# Minibinder design against the glycine cleavage system transcriptional repressor

Target sequence: MTAFSNHQIVLTAIGEDRPGIVSELTQLVSDCHCNIVDSRIAILGSEFTFTMLLSGDMSAISRIEHTLPTKGMVLGLLTMMKRSTTRHTESEFCAGYTLEYTGIDTPGTLSKVTRYFADNNISICSLKSDTYDEEVDTKMRCEIEFNIPVDVDIDQFKISFENLSHTLNVDYIFKRIR

Starting 68-residue binder: SDEEEYERGARLLGISVEQLKEILAAMAEAGVFDEDEPFIFSGPEATEEGRRLFLELMQEQIEAYRRR

The two are predicted to dock like this:
Amino acid sequence: MTAFSNHQIVLTAIGEDRPGIVSELTQLVSDCHCNIVDSRIAILGSEFTFTMLLSGDMSAISRIEHTLPTKGMVLGLLTMMKRSTTRHTESEFCAGYTLEYTGIDTPGTLSKVTRYFADNNISICSLKSDTYDEEVDTKMRCEIEFNIPVDVDIDQFKISFENLSHTLNVDYIFKRIR
Amino acid sequence: SDEEEYERGARLLGISVEQLKEILAAMAEAGVFDEDEPFIFSGPEATEEGRRLFLELMQEQIEAYRRR
């Protein structure tokens, strides 16, 4: 009897961000009896995208494959699905944080910040970014939620980010949220 | 067919078929998903912002899986 999943699927969805969109999707996942192994959400302006790695037995994977397209159309989401290598890997975490930064909207700033996280082996859980006008300048604001693995020194991470922030000419603040 | 699915995905994302194939191949090489399973795309065409988010997140995922 299949009591433990040996199948995984990657789902990516893209569309307009609005209240309740994530909970609609996680409810669908739960209704299909899939487990969420990992998920990532990013918001840029009025658009969001999410990626989930799900696990389940063959029936559960089949249910999400057959139901997500219809639900996605109702929600206005472009979706992609593909089955994945069965792996059971989870990172251990000691704390959750947010980083918020603001500055002049300069091409490449977001990529450099996300590269910094990747270089430090820290996955982003949530990313929201938008722009706004202030007199003659277009400014941007980004908020990143992330978890710190138990083997990462958060103080050193913050110190090194300070150096990056000067290069990017952004103001920032870290806040612990767990 | 696989080629038709690549063409649909590329159209929906607003990128070239070659670019989509490169991204998906890199994801498979990194071990994000099984190489021999089909892709399933559906839904409306992405906006410019949605396309940019997709490309950024897929690249981050590729890099994260390569470090595993």

The site lay mainly on the target's strands. In the starting design, a short binder strand (I40 to S42) paired with target T79 and M81 through backbone hydrogen bonds, and the loop before it ran along target K82 to T85. From the binder's third helix, L53 and L57 covered a patch around target A42 and T49, while F54 met target T12 and I14. Binder L12 and L13, in the first helix, rested against target L78.

All structures and outcomes here were computed, and none was measured in an assay. Each round mutated the incumbent, the best binder up to that point, and was compared with it.

## Round 1: A46L and E49M

This pair was predicted to bind more weakly than the starting design, which remained the incumbent. Binder A46, in a loop, had only grazed target L78, while E49, in the third helix, had lain against target L44 and E47. The variant could not be placed reliably on the target, so the cost of the two larger hydrophobic side chains could not be traced to particular contacts.

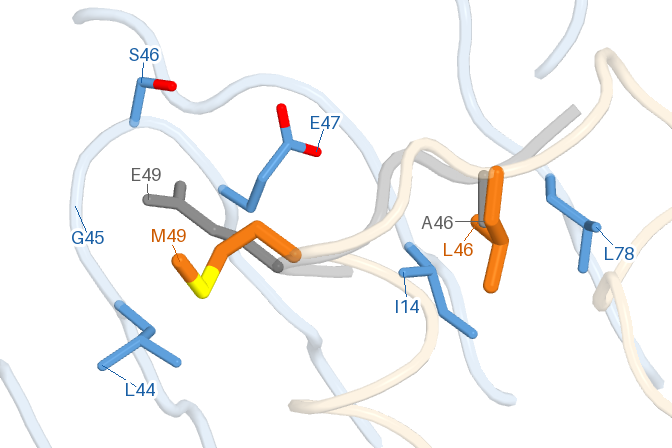
E49M and A46L near target L44, E47 and L78, with old side chains in gray, new ones in orange and target residues in blue. The close-ups each come from a single predicted structure, whose polar contacts are dashed; the description keeps to bonds found in a majority of the models.

## Round 2: F39Y and S42D

These mutations brought a large predicted loss and were dropped. Binder F39 had touched target K82 from the loop, and S42 had hydrogen-bonded to target T79 through both backbone and side chain. No dependable pose emerged. A charged aspartate may have been hard to accommodate where the strands paired, although the tyrosine's added hydroxyl could also have contributed.

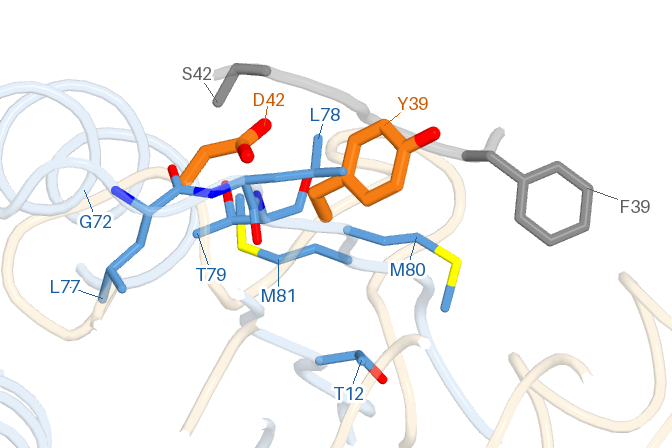
S42D and F39Y near target T79, M80 and M81, with the variant overlaid on the earlier design's pose.

## Round 3: L12V and P44Y

The variant scored far below the incumbent and was discarded. Binder L12 had contacted target L78, and P44 had sat against target G76 and L77. The new binding mode was uncertain. Valine has less reach than leucine, and tyrosine replaces a compact, loop-stiffening residue with a bulky one, so either could have disturbed the fit.

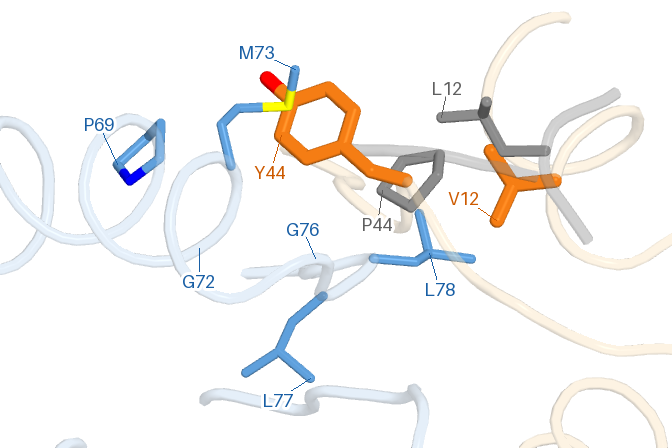
P44Y and L12V near target G76, L77 and L78, with the variant superimposed on the earlier pose.

## Round 4: E35P and T47S

These loop mutations were predicted to be tolerated, with no clear gain, and were not kept. At binder position 35, proline brushed target K82 just as glutamate had. S47 preserved the threonine's hydrogen bond to target E47 but lost its close packing, as might follow from removing a methyl group. Binder D34 also lost its hydrogen bonds to target T85, apparently at little net cost.

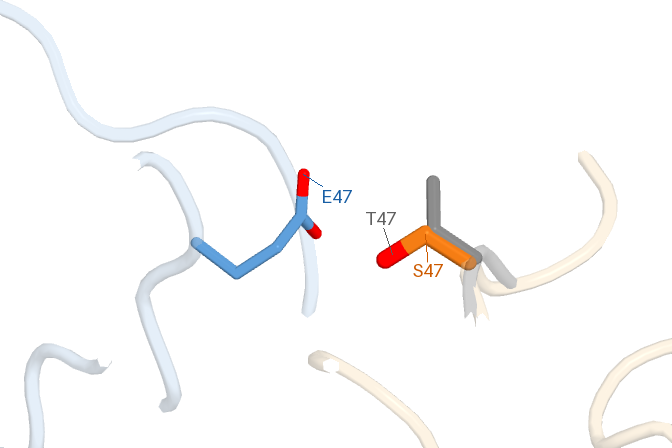
T47S beside target E47.

## Round 5: F41M and G43Y

Together these were computed to be strongly unfavorable, and the incumbent stood. Binder F41 had leaned on target M80 from the strand, while G43 lay in faint contact with target M73, L77 and L78. The variant had no trustworthy pose. Tyrosine may have been too large for the glycine's place at the end of the strand, but its effect was not separated from the methionine's.

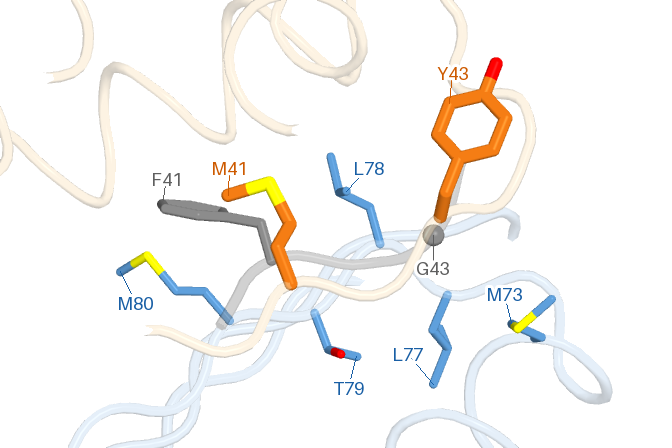
F41M and G43Y near target M73, L77, L78 and M80.

## Round 6: M27L and E29R

This variant scored about level with the incumbent and was set aside. Both positions were in the binder's second helix and had no lasting target contact before or after, which probably explains why even a charge reversal mattered little. Elsewhere, binder L57 shifted from target A42 toward target R40, and binder L53 lost touch with target T49.

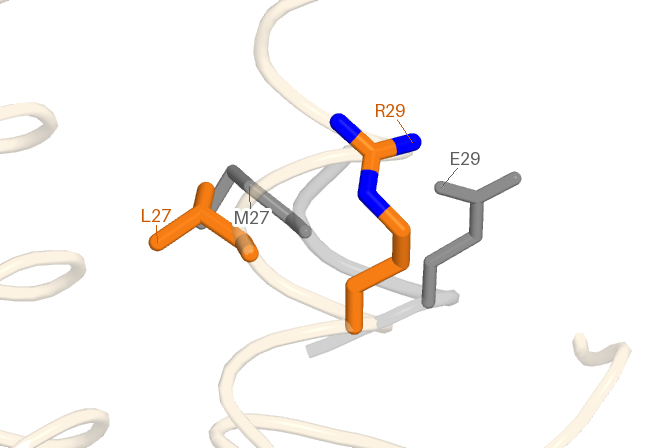
M27L and E29R, with no target residue near enough to be drawn.

## Round 7: F33V and L57Q

The pair was predicted to bind more tightly and became the incumbent. In the binder's loop, V33 retained the phenylalanine's contacts with target V10 and K82 but not S84. In the third helix, Q57 kept the leucine's contacts with target A42 and T49, and also reached target R40, hydrogen-bonding to its backbone. Binder F54 gained target M80, while S42 lost its side-chain bond to target T79.

Glutamine can lie along a surface and still offer a polar tip, which plausibly suited this partly polar patch. Neither mutation was tried alone, so the credit stayed with the pair.

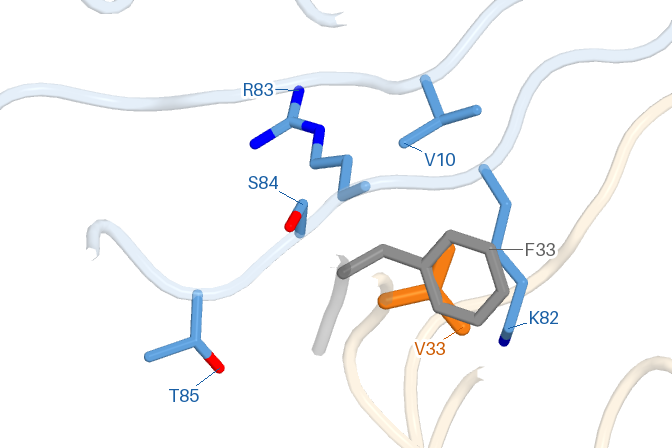
F33V among target V10, K82 and S84.

## Round 8: R67S

This mutation was computed to be neutral and was not adopted. Binder R67, near the end of the third helix, had hydrogen-bonded to target A118 and N121 in the starting model, but only skimmed N121 in the incumbent. Serine made no persistent contact, and binder Q57 gained a bond to target T51. The arginine thus appeared dispensable.

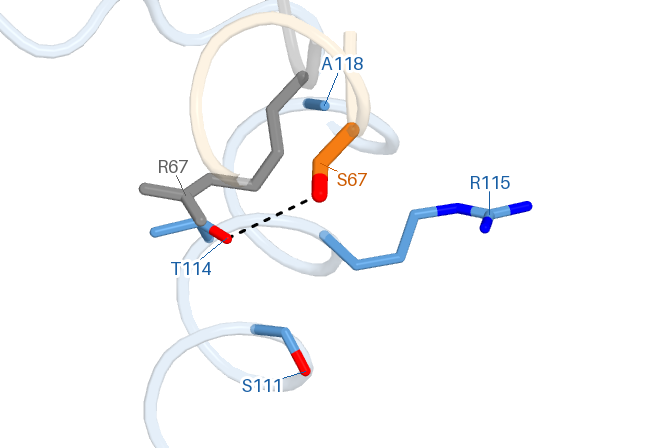
R67S near target R115 and A118, with the old binder overlaid on the new pose.

## Round 9: L12V and E49M

This combination was predicted to be highly damaging and was rejected. Binder V12 still touched target L78, and M49 still met target L44 and E47. Binder Q57 gained hydrogen bonds to target T49 and T51, while D34 lost one to target T85. These small shifts did not explain so large a loss. Both mutations had appeared in earlier losing pairs, but neither was ever isolated.

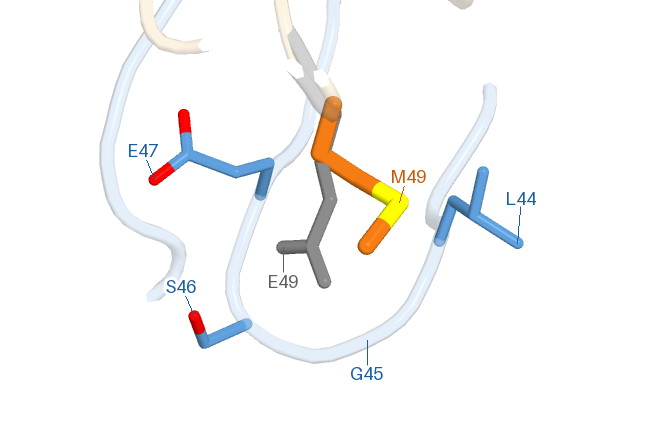
E49M beside target L44 and E47.

## Round 10: V32A and I40D

The variant was predicted to bind far more weakly, leaving the incumbent in place. Binder V32 had made a backbone hydrogen bond to target S84, and I40 had both paired with target M81 and rested its side chain against it. No reliable complex was obtained. Aspartate is a poor strand former and would have brought negative charge near target E65, making it a plausible but unproven cause.

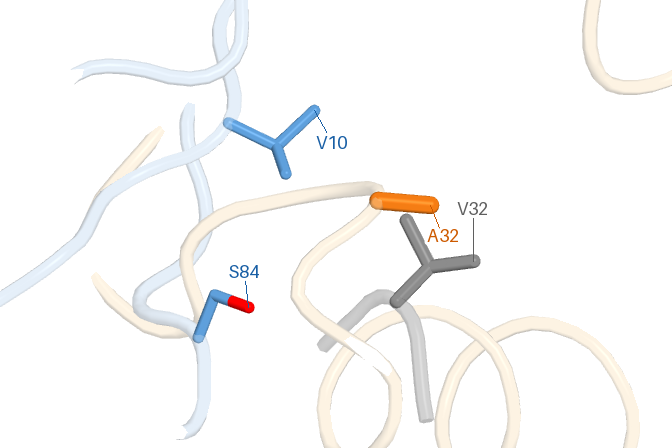
V32A near target V10 and S84, with the variant placed on the earlier design's pose.

## Round 11: A46V and L53Q

A large predicted loss followed, and neither mutation was retained. Binder A46 had been marginal to target L78, whereas L53 had nestled among target A42, I43, L44, E47, F48 and T49. The variant's pose was unresolved. A polar amide probably suited the leucine's largely nonpolar seat poorly, though extra bulk at position 46 had also featured in round 1.

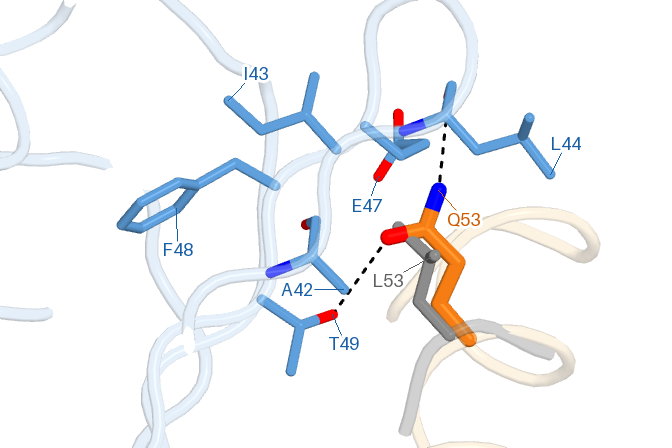
L53Q among target A42, I43, L44, F48 and T49.

## Round 12: L13K and S42N

These mutations scored far below the incumbent and were abandoned. Binder L13 had contacted target L78, and S42 had paired with target T79 while touching target P69. The model gave no credible placement. Lysine may have put charge into a hydrophobic contact, and asparagine, like aspartate in round 2, may have been too large for the serine's space.

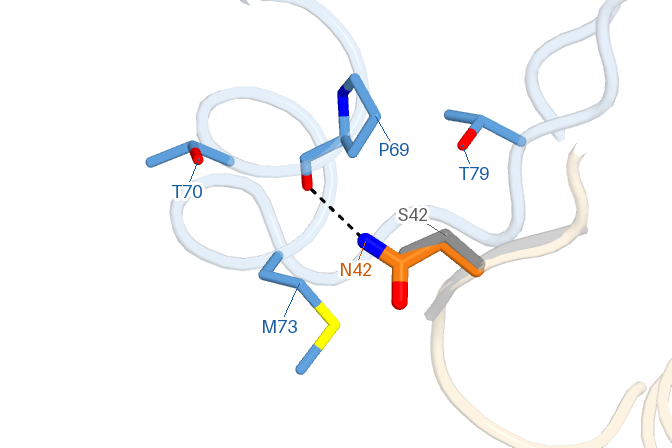
S42N near target P69, M73 and T79.

## Round 13: L53F

On its own, this mutation was computed to be strongly unfavorable, so leucine stayed. Binder L53 had filled the patch from target A42 to T49, and with phenylalanine no convincing pose remained. Hydrophobicity alone was evidently insufficient. Taken with round 11, this suggested that the patch needed leucine's size and shape as well as its nonpolar character.

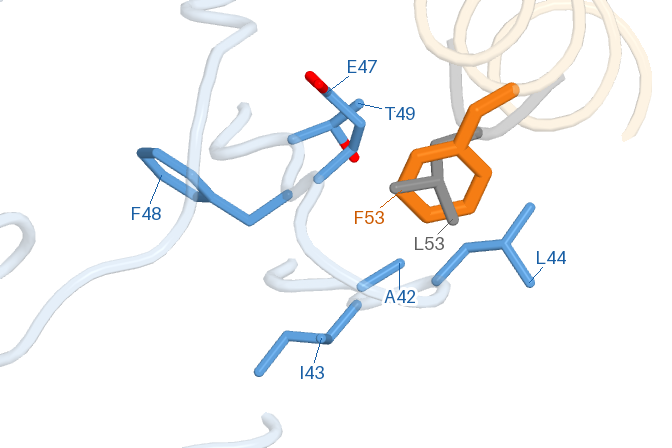
L53F against target A42, I43, L44, F48 and T49.

## Round 14: F41V

This single mutation gave a large predicted gain and became the incumbent. Binder V41 touched target M80, as phenylalanine had. Binder L13 and F39 now reached M80 too, and E35 gained a backbone hydrogen bond to target K82. Binder F39 lost its contact with K82, and D34 lost a bond to target T85. In this setting, the smaller, strand-favoring valine may have let its neighbors close around the target's methionine.

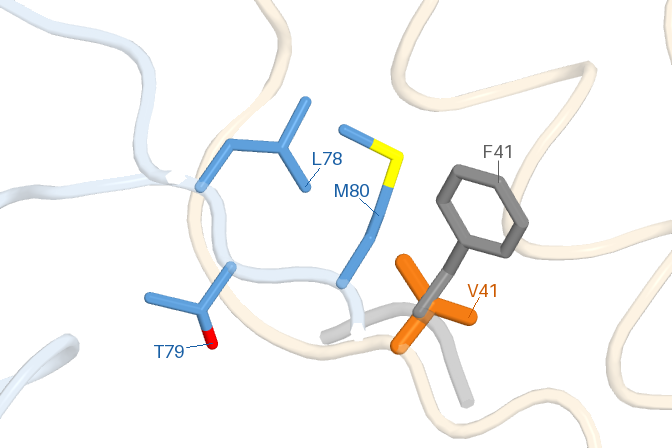
F41V beside target L78, T79 and M80.

## Round 15: F39V, I40R, V41F and Q61I

This set was predicted to be advantageous and was carried forward. Binder V39 touched target K82 as well as M80, and the restored F41 stayed against M80. Binder R40 kept the backbone pairing with target M81 but lost the isoleucine's side-chain contacts with target E65 and M81.

In the third helix, Q61 had scarcely reached target V10 and T51, whereas I61 settled against target R40 and T51. Binder Y65 gained a hydrogen bond to target D38, while the new L13 and E35 contacts from round 14 disappeared.

No mutation could be credited alone. Both gains involving position 41 left one phenylalanine and one valine at positions 39 and 41, hinting that two rings there had been crowded. Alternatively, the other changes may have outweighed a cost of restoring F41.

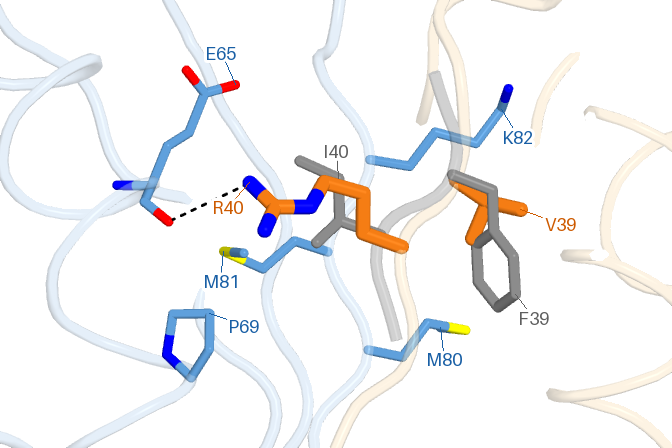
I40R and F39V near target E65, M80, M81 and K82.

## The resulting design

The round 15 variant was the best overall, with a confidently modelled interface, and was predicted to bind far more tightly than the start. Its net mutations were F33V, F39V, I40R, L57Q and Q61I.

Final sequence: SDEEEYERGARLLGISVEQLKEILAAMAEAGVVDEDEPVRFSGPEATEEGRRLFLEQMQEIIEAYRRR

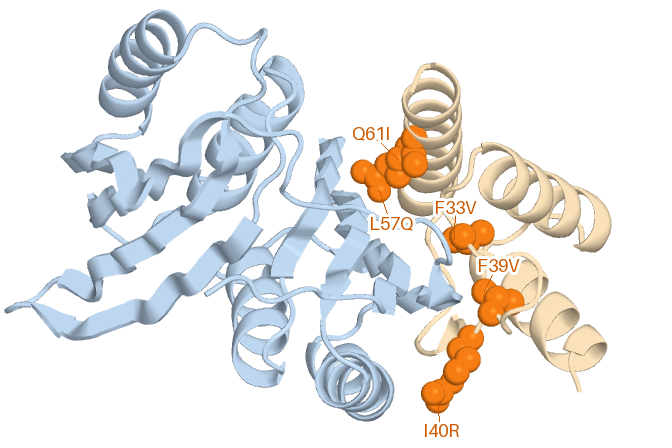
The whole final complex, with the target in pale blue, the binder in pale orange and side chains that differ from the start as orange spheres.

## What this target wants

The predictions favored a binder strand at positions 40 to 42, paired with target T79 and M81, with a small serine at 42 and isoleucine or arginine at 40. Around target M80, they favored one valine and one phenylalanine at binder positions 39 and 41. The preceding loop held target K82 to T86 largely through backbone bonds, with binder V33 against target V10.

On the third helix, the best model had leucine at 53, phenylalanine at 54 against target T12, I14 and M80, a hydrogen-bonding glutamine at 57, and a nonpolar isoleucine at 61 beside target R40 and T51. Binder L12 and L13 covered target L78, while positions 27, 29, 35, 47 and 67 tolerated the substitutions tried.

The clearest change to avoid was an aromatic ring at binder position 53. On evidence from paired mutations only, the predictions also disfavored glutamine at 53, aspartate at 40, aspartate or asparagine at 42, added bulk at 43, 44 or 46, methionine at 49, and shortening L12 or charging L13.